# Substitutions at the interface between an antibody Fv and DndE

The starting design was a 225-residue antibody Fv modelled against the DNA sulfur modification protein DndE from Aquificae. None of the binders described here was made or assayed; their structures and binding effects alike were predicted.

Target sequence, possibly one domain of the protein: MKFNRIILDKKISQKLFILKGRTGLTPNILCRFGLILSLKDPTVPDPKWYKQDGQELMRHVLLGDLDTILICLFKQRAYRDGVNLKDEKLLLELFRAHINRGAELLYNRIKNLSSIKELIDL

Starting design: VH: EVKLVESGGDLVKPGGSLKLSCAASGFTFEDYFMSWVRQTPDKRLEWVATINQDGSEKYYPDSVKGRFTISRDNAKNTLYLQIDSLKSEDTAIYFCARQYLVPAMDYWGQGTSVTVSS VL: DIVMTQSPATLSVTPGDRVSLSCRASQTIGRQLHWYQQKSHESPRLLIKFADRLESGIPSRFSGSGSGSDFTLSINSVEPEDVGVYYCQNYIYGRLTFGGGTKLEIK

Backbone model:
């Protein structure tokens, strides 16, 4: 799967900024936690729901040393969901959708601030 | 042009067996999940089976699990449904469908009719 | 298991009417809701995917809305050719569930 960066939805970028203030974690780390939450969610995110008008994340910043594992986990989920893995455009759209939805799921879980215990219980 | 053509529907007795086929053309068959959906006489739609690209994973609702077996032959571009221990409630029109972009079915065949009666 | 409840069961209308068909999921499904149309003696046809995304070739008078557990299919000016049964459908981990359908007919 080939890409150098992703651009998040502006509303998601704002939620990540709030999460950074609450947790002390940077947006790239928060997105990695969010991605795992999204991949565990039984529903498939809408690949075209999220706009590309917010924060830019370079791939090496977003994924870091976990690049291979996170991409493999994403592709395994996409394959299980019936995605044609030869459709590189759809895979990238779906990957962005998982990143955006994941950040949203994470935000909702810890927006009530005593929620470090909830994050640990993920 | 994507085309799906079902066959093998018949009038059968309770307890019998039947194998349905679906011939696919106009697309790269092995790249897609395929599903069987039936329509009962009351016009309800009921999903009955899904198979992944290479046939290594198969999914069924509890109502048909153990009696229905979905399979595919990618060399022949053909989807199959084996129905064993037929019951009167299996009376329906059986549609073959291509699963597009999880989890919608964007192309459907015309259906093949199965009637189970004594 | 997820139950999809469609209402009304039957809707009788006059051509030109604006109509809305309801689909409710027994648990939240985000936007993973698709709509199909089945005309008499035909196979189902995909109309709308992901709650509001109109399939190619479907007239613009059709639209979808909703997220979470409550969804609506709207036809802003019904035409006689729209007669048929409309189904909603979701997917959760390899399981597909259809609603019971709404029959649209002309008075």
């Amino acid at each position: 799967m080939k890409f150098n960066r992703i651009i998040l939805d502006k509303k998601i970028s704002q939620k990540l900024f709030i999460l950074k203030g609450r947790t002390g974690l940077t947006p790239n780390i928060l997105c990695r936690f969010g991605l795992i939450l999204s991949l565990k969610d039984p529903t498939v995110p809408d690949p075209k729901w999220y706009k590309q008008d917010g924060q830019e994340l370079m791939r090496h910043v977003l994924l870091g040393d976990l690049d291979t594992i996170l991409i493999c986990l994403f592709k395994q989920r996409a394959y299980r969901d019936g995605v044609n893995l030869k459709d590189e455009k759809l895979l990238l759209e779906l990957f962005r959708a998982h990143i955006n939805r994941g950040a949203e799921l994470l935000y909702n879980r810890i927006k009530n601030l005593s929620s470090i215990k909830e994050l640990i219980d993920l | 042009e994507v085309k799906l053509v079902e066959s093998g529907g018949d009038l059968v007795k309770p307890g019998g067996s039947l194998k349905l086929s679906c011939a696919a053309s106009g697309f790269t068959f092995e790249d897609y999940f395929m599903s069987w959906v039936r329509q009962t006489p009351d016009k309800r739609l009921e999903w009955v089976a899904t198979i992944n690209q290479d046939g290594s994973e198969k999914y069924y609702p509890d109502s048909v699990k153990g009696r229905f077996t979905i399979s595919r032959d990618n060399a022949k571009n053909t989807l199959y449904l084996q129905i064993d221990s037929l019951k009167s409630e299996d009376t329906a029109i059986y549609f073959c469908a291509r699963q597009y972009l999880v989890p919608a079915m964007d192309y459907w065949g015309q259906g093949t009719s199965v009637t189970v009666s004594s | 298991d997820i139950v999809m409840t469609q209402s009304p069961a039957t809707l009788s209308v006059t051509p030109g009417d604006r109509v809305s068909l309801s689909c409710r999921a027994s648990q939240t499904i985000g936007r993973q809701l698709h709509w199909y149309q089945q005309k008499s003696h035909e196979s189902p046809r995909l109309l709308i995917k992901f709650a509001d995304r109109l399939e190619s070739g479907i007239p613009s008078r059709f639209s979808g809305s909703g997220s979470g557990s409550d969804f609506t299919l709207s036809i802003n000016s019904v035409e006689p050719e729209d007669v048929g049964v409309y189904y909603c459908q979701n997917y959760i981990y390899g399981r597909l569930t259809f609603g019971g359908g709404t029959k649209l007919e002309i008075k």

Binder residues are marked HC (heavy chain) or LC (light chain), and unmarked residues belong to the target. Numbering runs sequentially along each chain and follows no antibody scheme.

The Fv sat across two stretches of the target. The LC followed a largely looped segment from K40 to W49, where LC R31 and LC R53 formed salt bridges with D46, LC F50 rested against D46 and P47, and LC D52 lay near D46. The HC mainly covered the helix and loop residues from Y79 to L90, with CDR-H3 reaching across to V44 and P47.

1. LC F50L probably left the binder holding the target far less tightly, according to the prediction. The CDR-L2 phenylalanine had lain against D46 and P47, whereas the leucine variant could not be placed reliably on the target. Aromatic rings pack well against proline, and a branched aliphatic side chain may have been a poor replacement for that flat face.

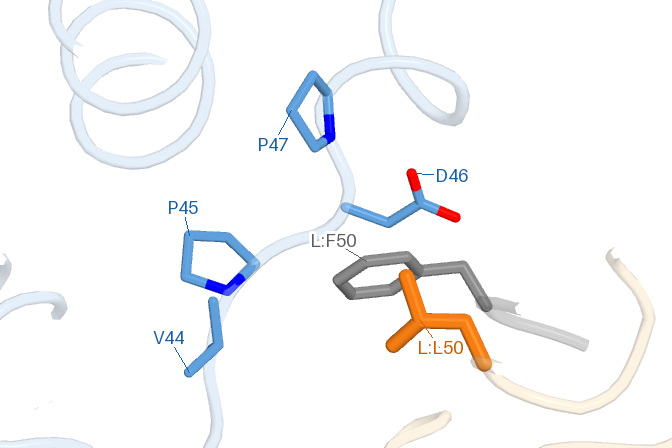
LC F50L beside target V44, P45, D46 and P47, with the old side chain in gray, the new one in orange and target residues in blue. Here and below, any dashes link polar atoms that lie close in one sampled model; the discussion ignores those that don't recur across predictions.

2. Following LC F50R, predicted binding was greatly reduced. Arginine could in principle have paired with D46, but no dependable binding arrangement emerged. Together with round 1, this suggested that neither hydrophobicity nor a complementary charge could stand in for the ring.

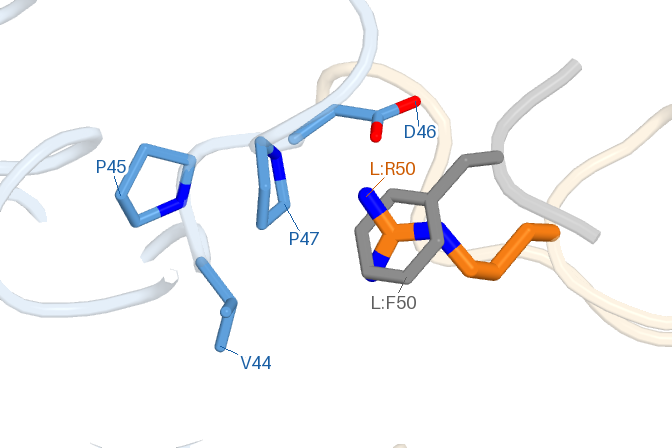
LC F50R with target residues V44 to P47.

3. For HC F33L, modelled binding deteriorated relative to the baseline, which was still the starting design. The CDR-H1 phenylalanine had covered G82, and the variant's position on the target was uncertain. Glycine leaves its backbone accessible, and a broad ring plausibly covered it better than leucine.

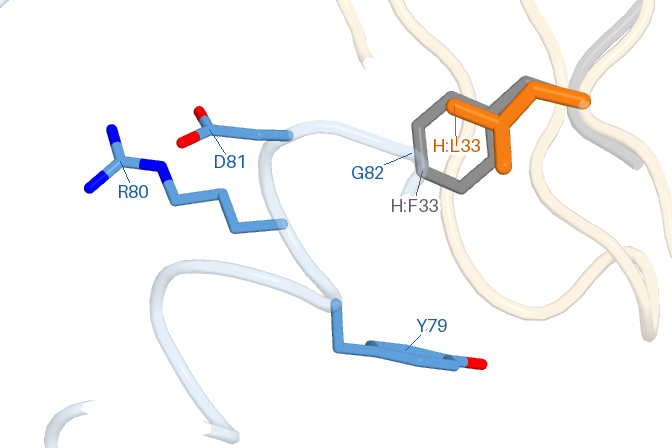
HC F33L laid onto the earlier design's pose, with target Y79 to G82.

4. Swapped into the baseline, LC R53E severely impaired predicted binding. The CDR-L2 arginine had formed a salt bridge with D46 and leaned against K48; with glutamate, no trustworthy complex was obtained. Repulsion was a plausible cause, since the substitution put another acid beside LC D52, itself already close to D46.

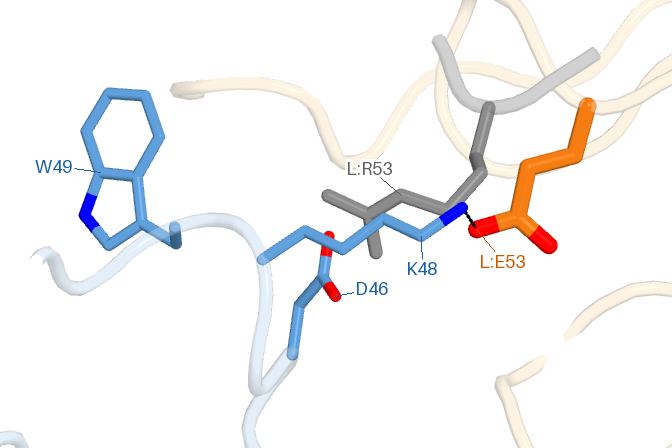
LC R53E with target D46, K48 and W49.

5. Once HC Y59W was in place, the binder was predicted to bind about as before. Neither tyrosine nor tryptophan at this CDR-H2 position touched the target consistently, so the larger ring apparently had nothing to add. The substitution was not retained.

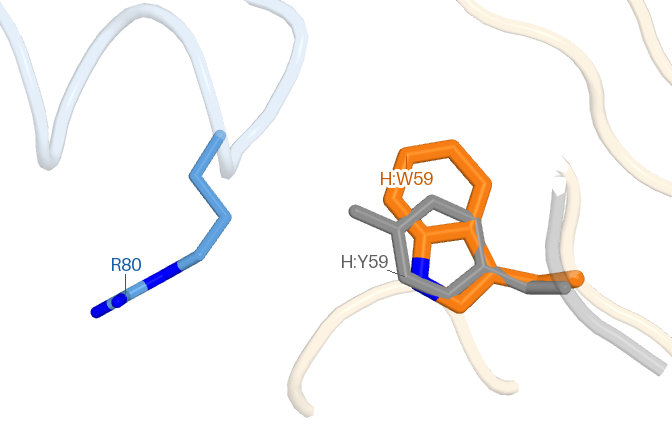
HC Y59W with target R80.

6. When HC Q53F was introduced into the baseline, computed binding improved. The CDR-H2 glutamine had met only Y79, while phenylalanine kept that contact and extended over G82, V83 and N84. Its broad, nonpolar face seemed to suit the surface where the helix gave way to a loop. This variant became the baseline.

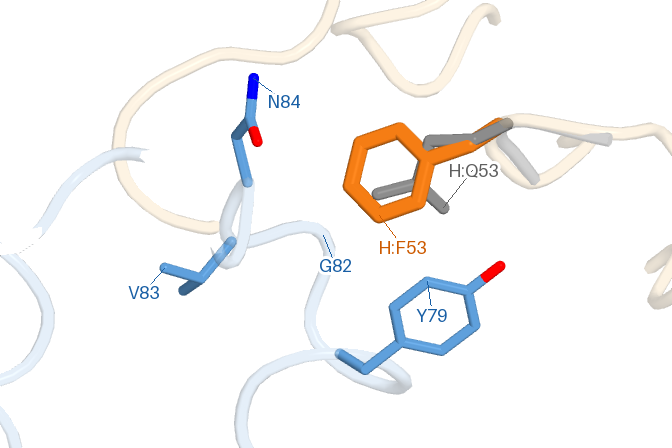
HC Q53F with target Y79, G82, V83 and N84.

7. LC Y93R probably left the binder much more weakly bound, as modelled. In the baseline, this CDR-L3 tyrosine hydrogen-bonded to the K40 backbone and lay against D41 and P42. The arginine variant had no well-defined placement, so loss of those contacts offered only a tentative explanation.

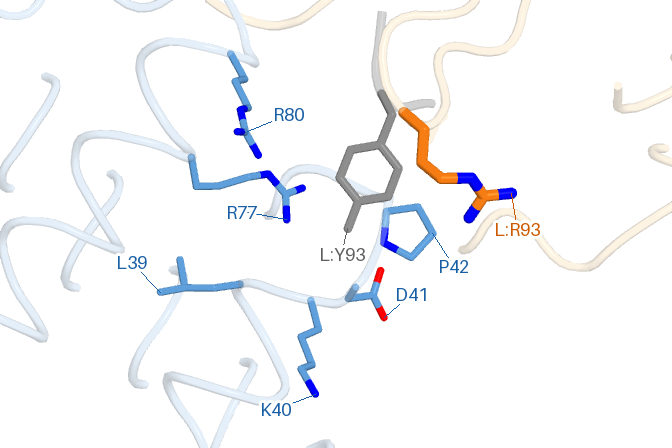
LC Y93R with target L39 to P42, R77 and R80.

8. Following LC D52S, predicted binding was enhanced. The CDR-L2 aspartate had held a negative charge near D46, whereas the neutral serine merely grazed W49. Elsewhere, LC F50 gained contact with P45 and LC R31 lost its salt bridge with D46. Relief of repulsion, perhaps with the added packing, appeared to outweigh that loss. The substitution was carried forward alongside HC Q53F.

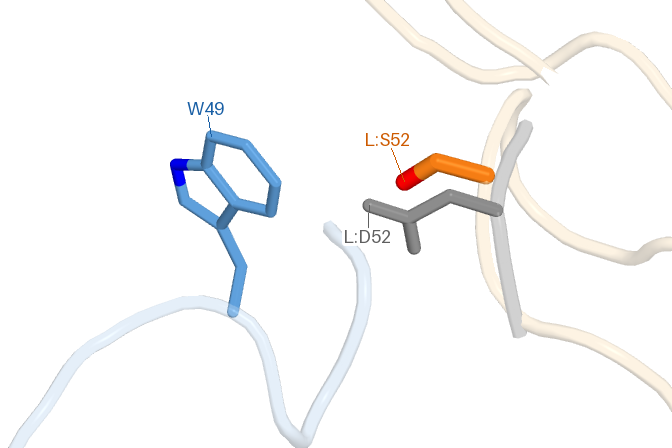
LC D52S with target W49.

9. For HC F33H, computed binding deteriorated sharply against the baseline. The phenylalanine now contacted R80 as well as G82, but the histidine variant could not be positioned with confidence. Since both leucine and this smaller, more polar ring fared poorly, the site seemed to favor a side chain that was at once broad and nonpolar.

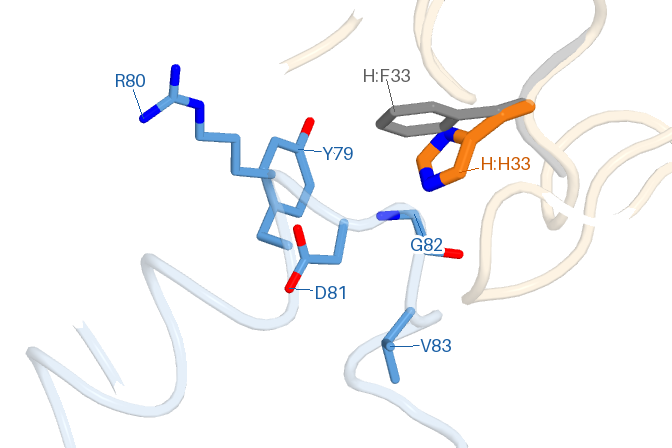
HC F33H laid onto the earlier design's pose, with target Y79 to V83.

10. Swapped into the current baseline, LC Y93R did not appreciably alter predicted binding. Arginine preserved the contact with P42 but gave up the tyrosine's hydrogen bond to the K40 backbone and its packing against R80. Only LC D52S distinguished this background from that of round 7, and the contacts did not explain the very different outcome. The tyrosine was kept.

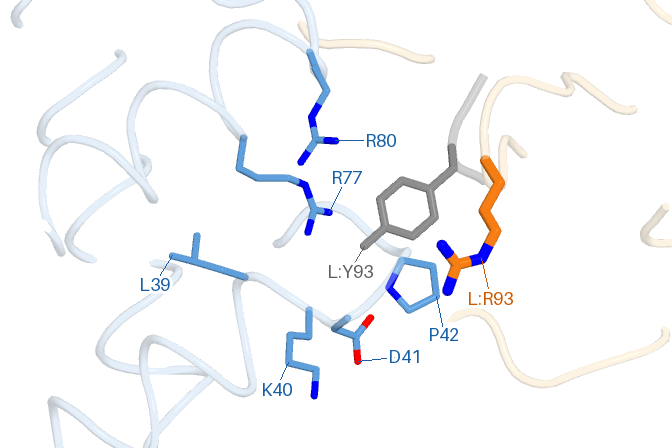
LC Y93R in the LC S52 background, with target L39 to P42, R77 and R80.

11. Once HC F53R was made, the binder was expected to bind far more loosely. The phenylalanine had spanned Y79, G82, V83 and N84, and no reliable placement was found with arginine. Neutral glutamine had been tolerated here, which suggested that a long, charged side chain was ill suited to this uncharged patch.

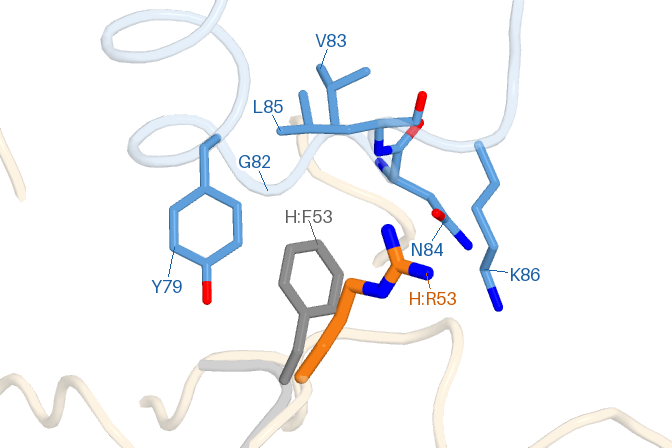
HC F53R laid onto the earlier design's pose, with target Y79 and G82 to K86.

12. When LC R31K was introduced, modelled binding declined steeply. In this baseline the CDR-L1 arginine rested on W49 without a salt bridge to D46; the lysine variant's binding geometry was unresolved. Because the charge was conserved, the flat guanidinium group, which can stack on tryptophan, was the likelier requirement.

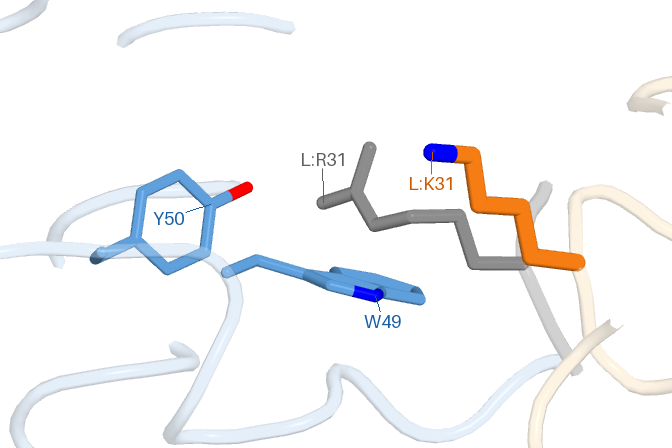
LC R31K with target W49 and Y50.

13. HC P103I probably left the binder gripping the target more tightly, by the prediction. Both residues at this CDR-H3 position contacted V44, but the surrounding interface shifted. HC F33 gained D81, HC L101 gained V83, and LC Y93 exchanged its hydrogen bond to the K40 backbone for a backbone-to-backbone bond with P42. Meanwhile, HC F53 lost N84 and HC V102 lost G82. Isoleucine may have fitted V44 better, or removing proline's constraint may have let the loop resettle. The substitution joined the baseline.

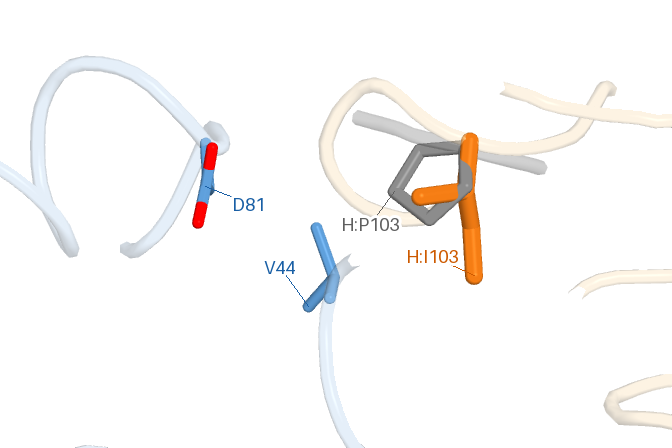
HC P103I with target V44 and D81.

14. Following LC I29T, predicted binding was essentially unaltered. Isoleucine and threonine at this CDR-L1 position each only brushed T43, consistent with a peripheral role. HC F33 lost its contact with D81 at no evident cost, and the baseline stood.

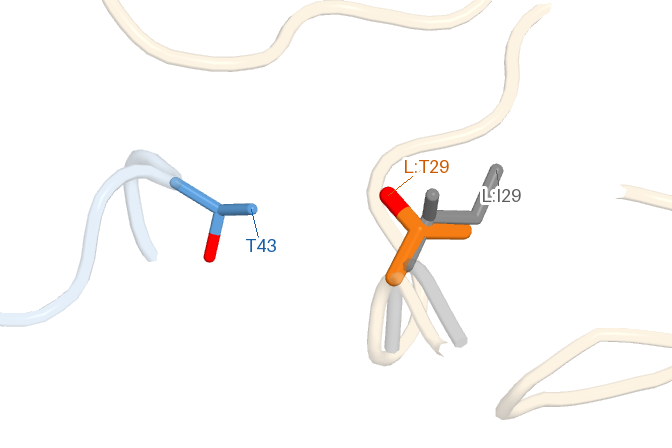
LC I29T with target T43.

15. For LC R53D, computed binding persisted about unchanged relative to the baseline. Arginine's salt bridge with D46 disappeared, as did its packing against K48 and its hydrogen bond to that residue's backbone, and aspartate brought a like charge near D46. However, LC R31 regained its own bridge to D46, which may have compensated. The contrast with round 4 could have reflected the absence of the neighboring acid LC D52, although the side chain and the HC also differed. The substitution was not kept.

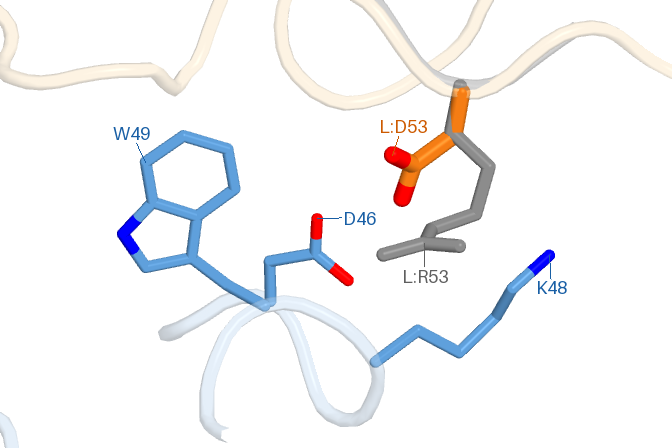
LC R53D with target D46, K48 and W49.

16. Swapped into the baseline, LC Y91M impaired predicted binding. The CDR-L3 tyrosine had pressed against V44, whereas methionine made no lasting target contact. HC F53 recovered N84, but HC F33 lost D81 and LC Y93 lost its backbone bond with P42. The rigid ring may therefore have both covered V44 and supported neighboring loops.

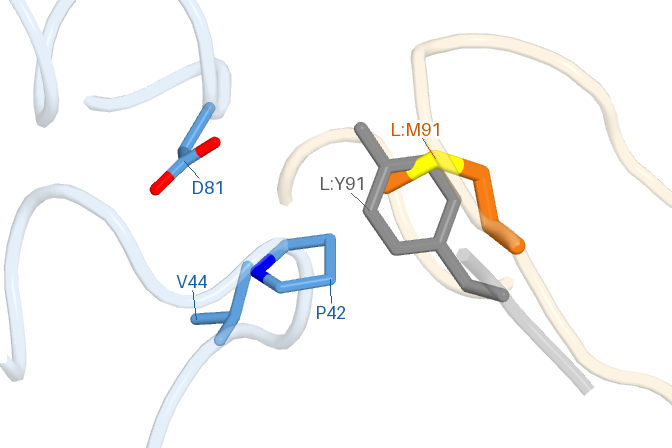
LC Y91M with target P42, V44 and D81.

17. Once LC R53N was in place, the binder was predicted to bind much as before. Asparagine replaced the arginine's salt bridge and K48 contacts with a hydrogen bond to D46, and LC R31 again paired with D46. As in round 15, LC R53 appeared dispensable in this background, and the baseline was unchanged.

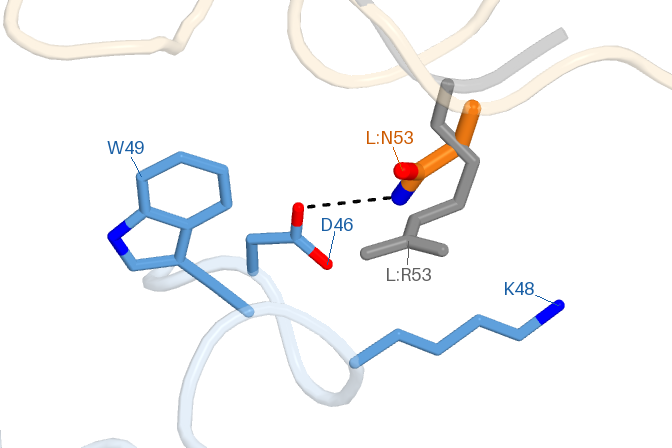
LC R53N with target D46, K48 and W49.

The best design overall was that of round 13, which combined HC Q53F, LC D52S and HC P103I. It was predicted to bind far better than the starting design, and its interface was modelled with confidence.

Final design: VH: EVKLVESGGDLVKPGGSLKLSCAASGFTFEDYFMSWVRQTPDKRLEWVATINFDGSEKYYPDSVKGRFTISRDNAKNTLYLQIDSLKSEDTAIYFCARQYLVIAMDYWGQGTSVTVSS VL: DIVMTQSPATLSVTPGDRVSLSCRASQTIGRQLHWYQQKSHESPRLLIKFASRLESGIPSRFSGSGSGSDFTLSINSVEPEDVGVYYCQNYIYGRLTFGGGTKLEIK

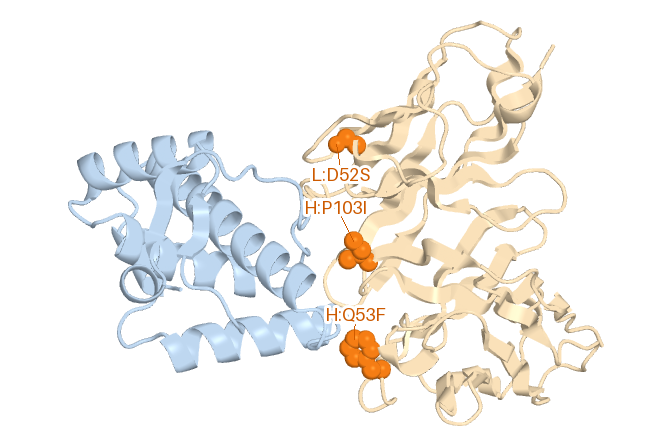
The whole final complex, with the target in pale blue, the binder in pale orange and the side chains introduced by HC Q53F, HC P103I and LC D52S as orange spheres.

Taken together, the predictions favored a binder that laid flat or nonpolar side chains over both stretches of DndE. Phenylalanines at HC 33 and HC 53 covered Y79 to V83, LC F50 covered P45 to P47, and HC I103 and the aromatic LC Y91 met V44. Against W49, arginine was preferred to lysine at LC 31. Near D46, the predictions favored a neutral serine at LC 52 and an arginine available for a salt bridge, apparently from either LC 53 or LC 31. HC 59 and LC 29 tolerated the one substitution tried at each, while outcomes at LC 53 and LC 93 varied between backgrounds. The changes to avoid, as modelled, were replacing the rings at HC 33, LC 50 and LC 91 with aliphatic or more polar side chains, placing arginine at HC 53, and clustering acidic residues opposite D46.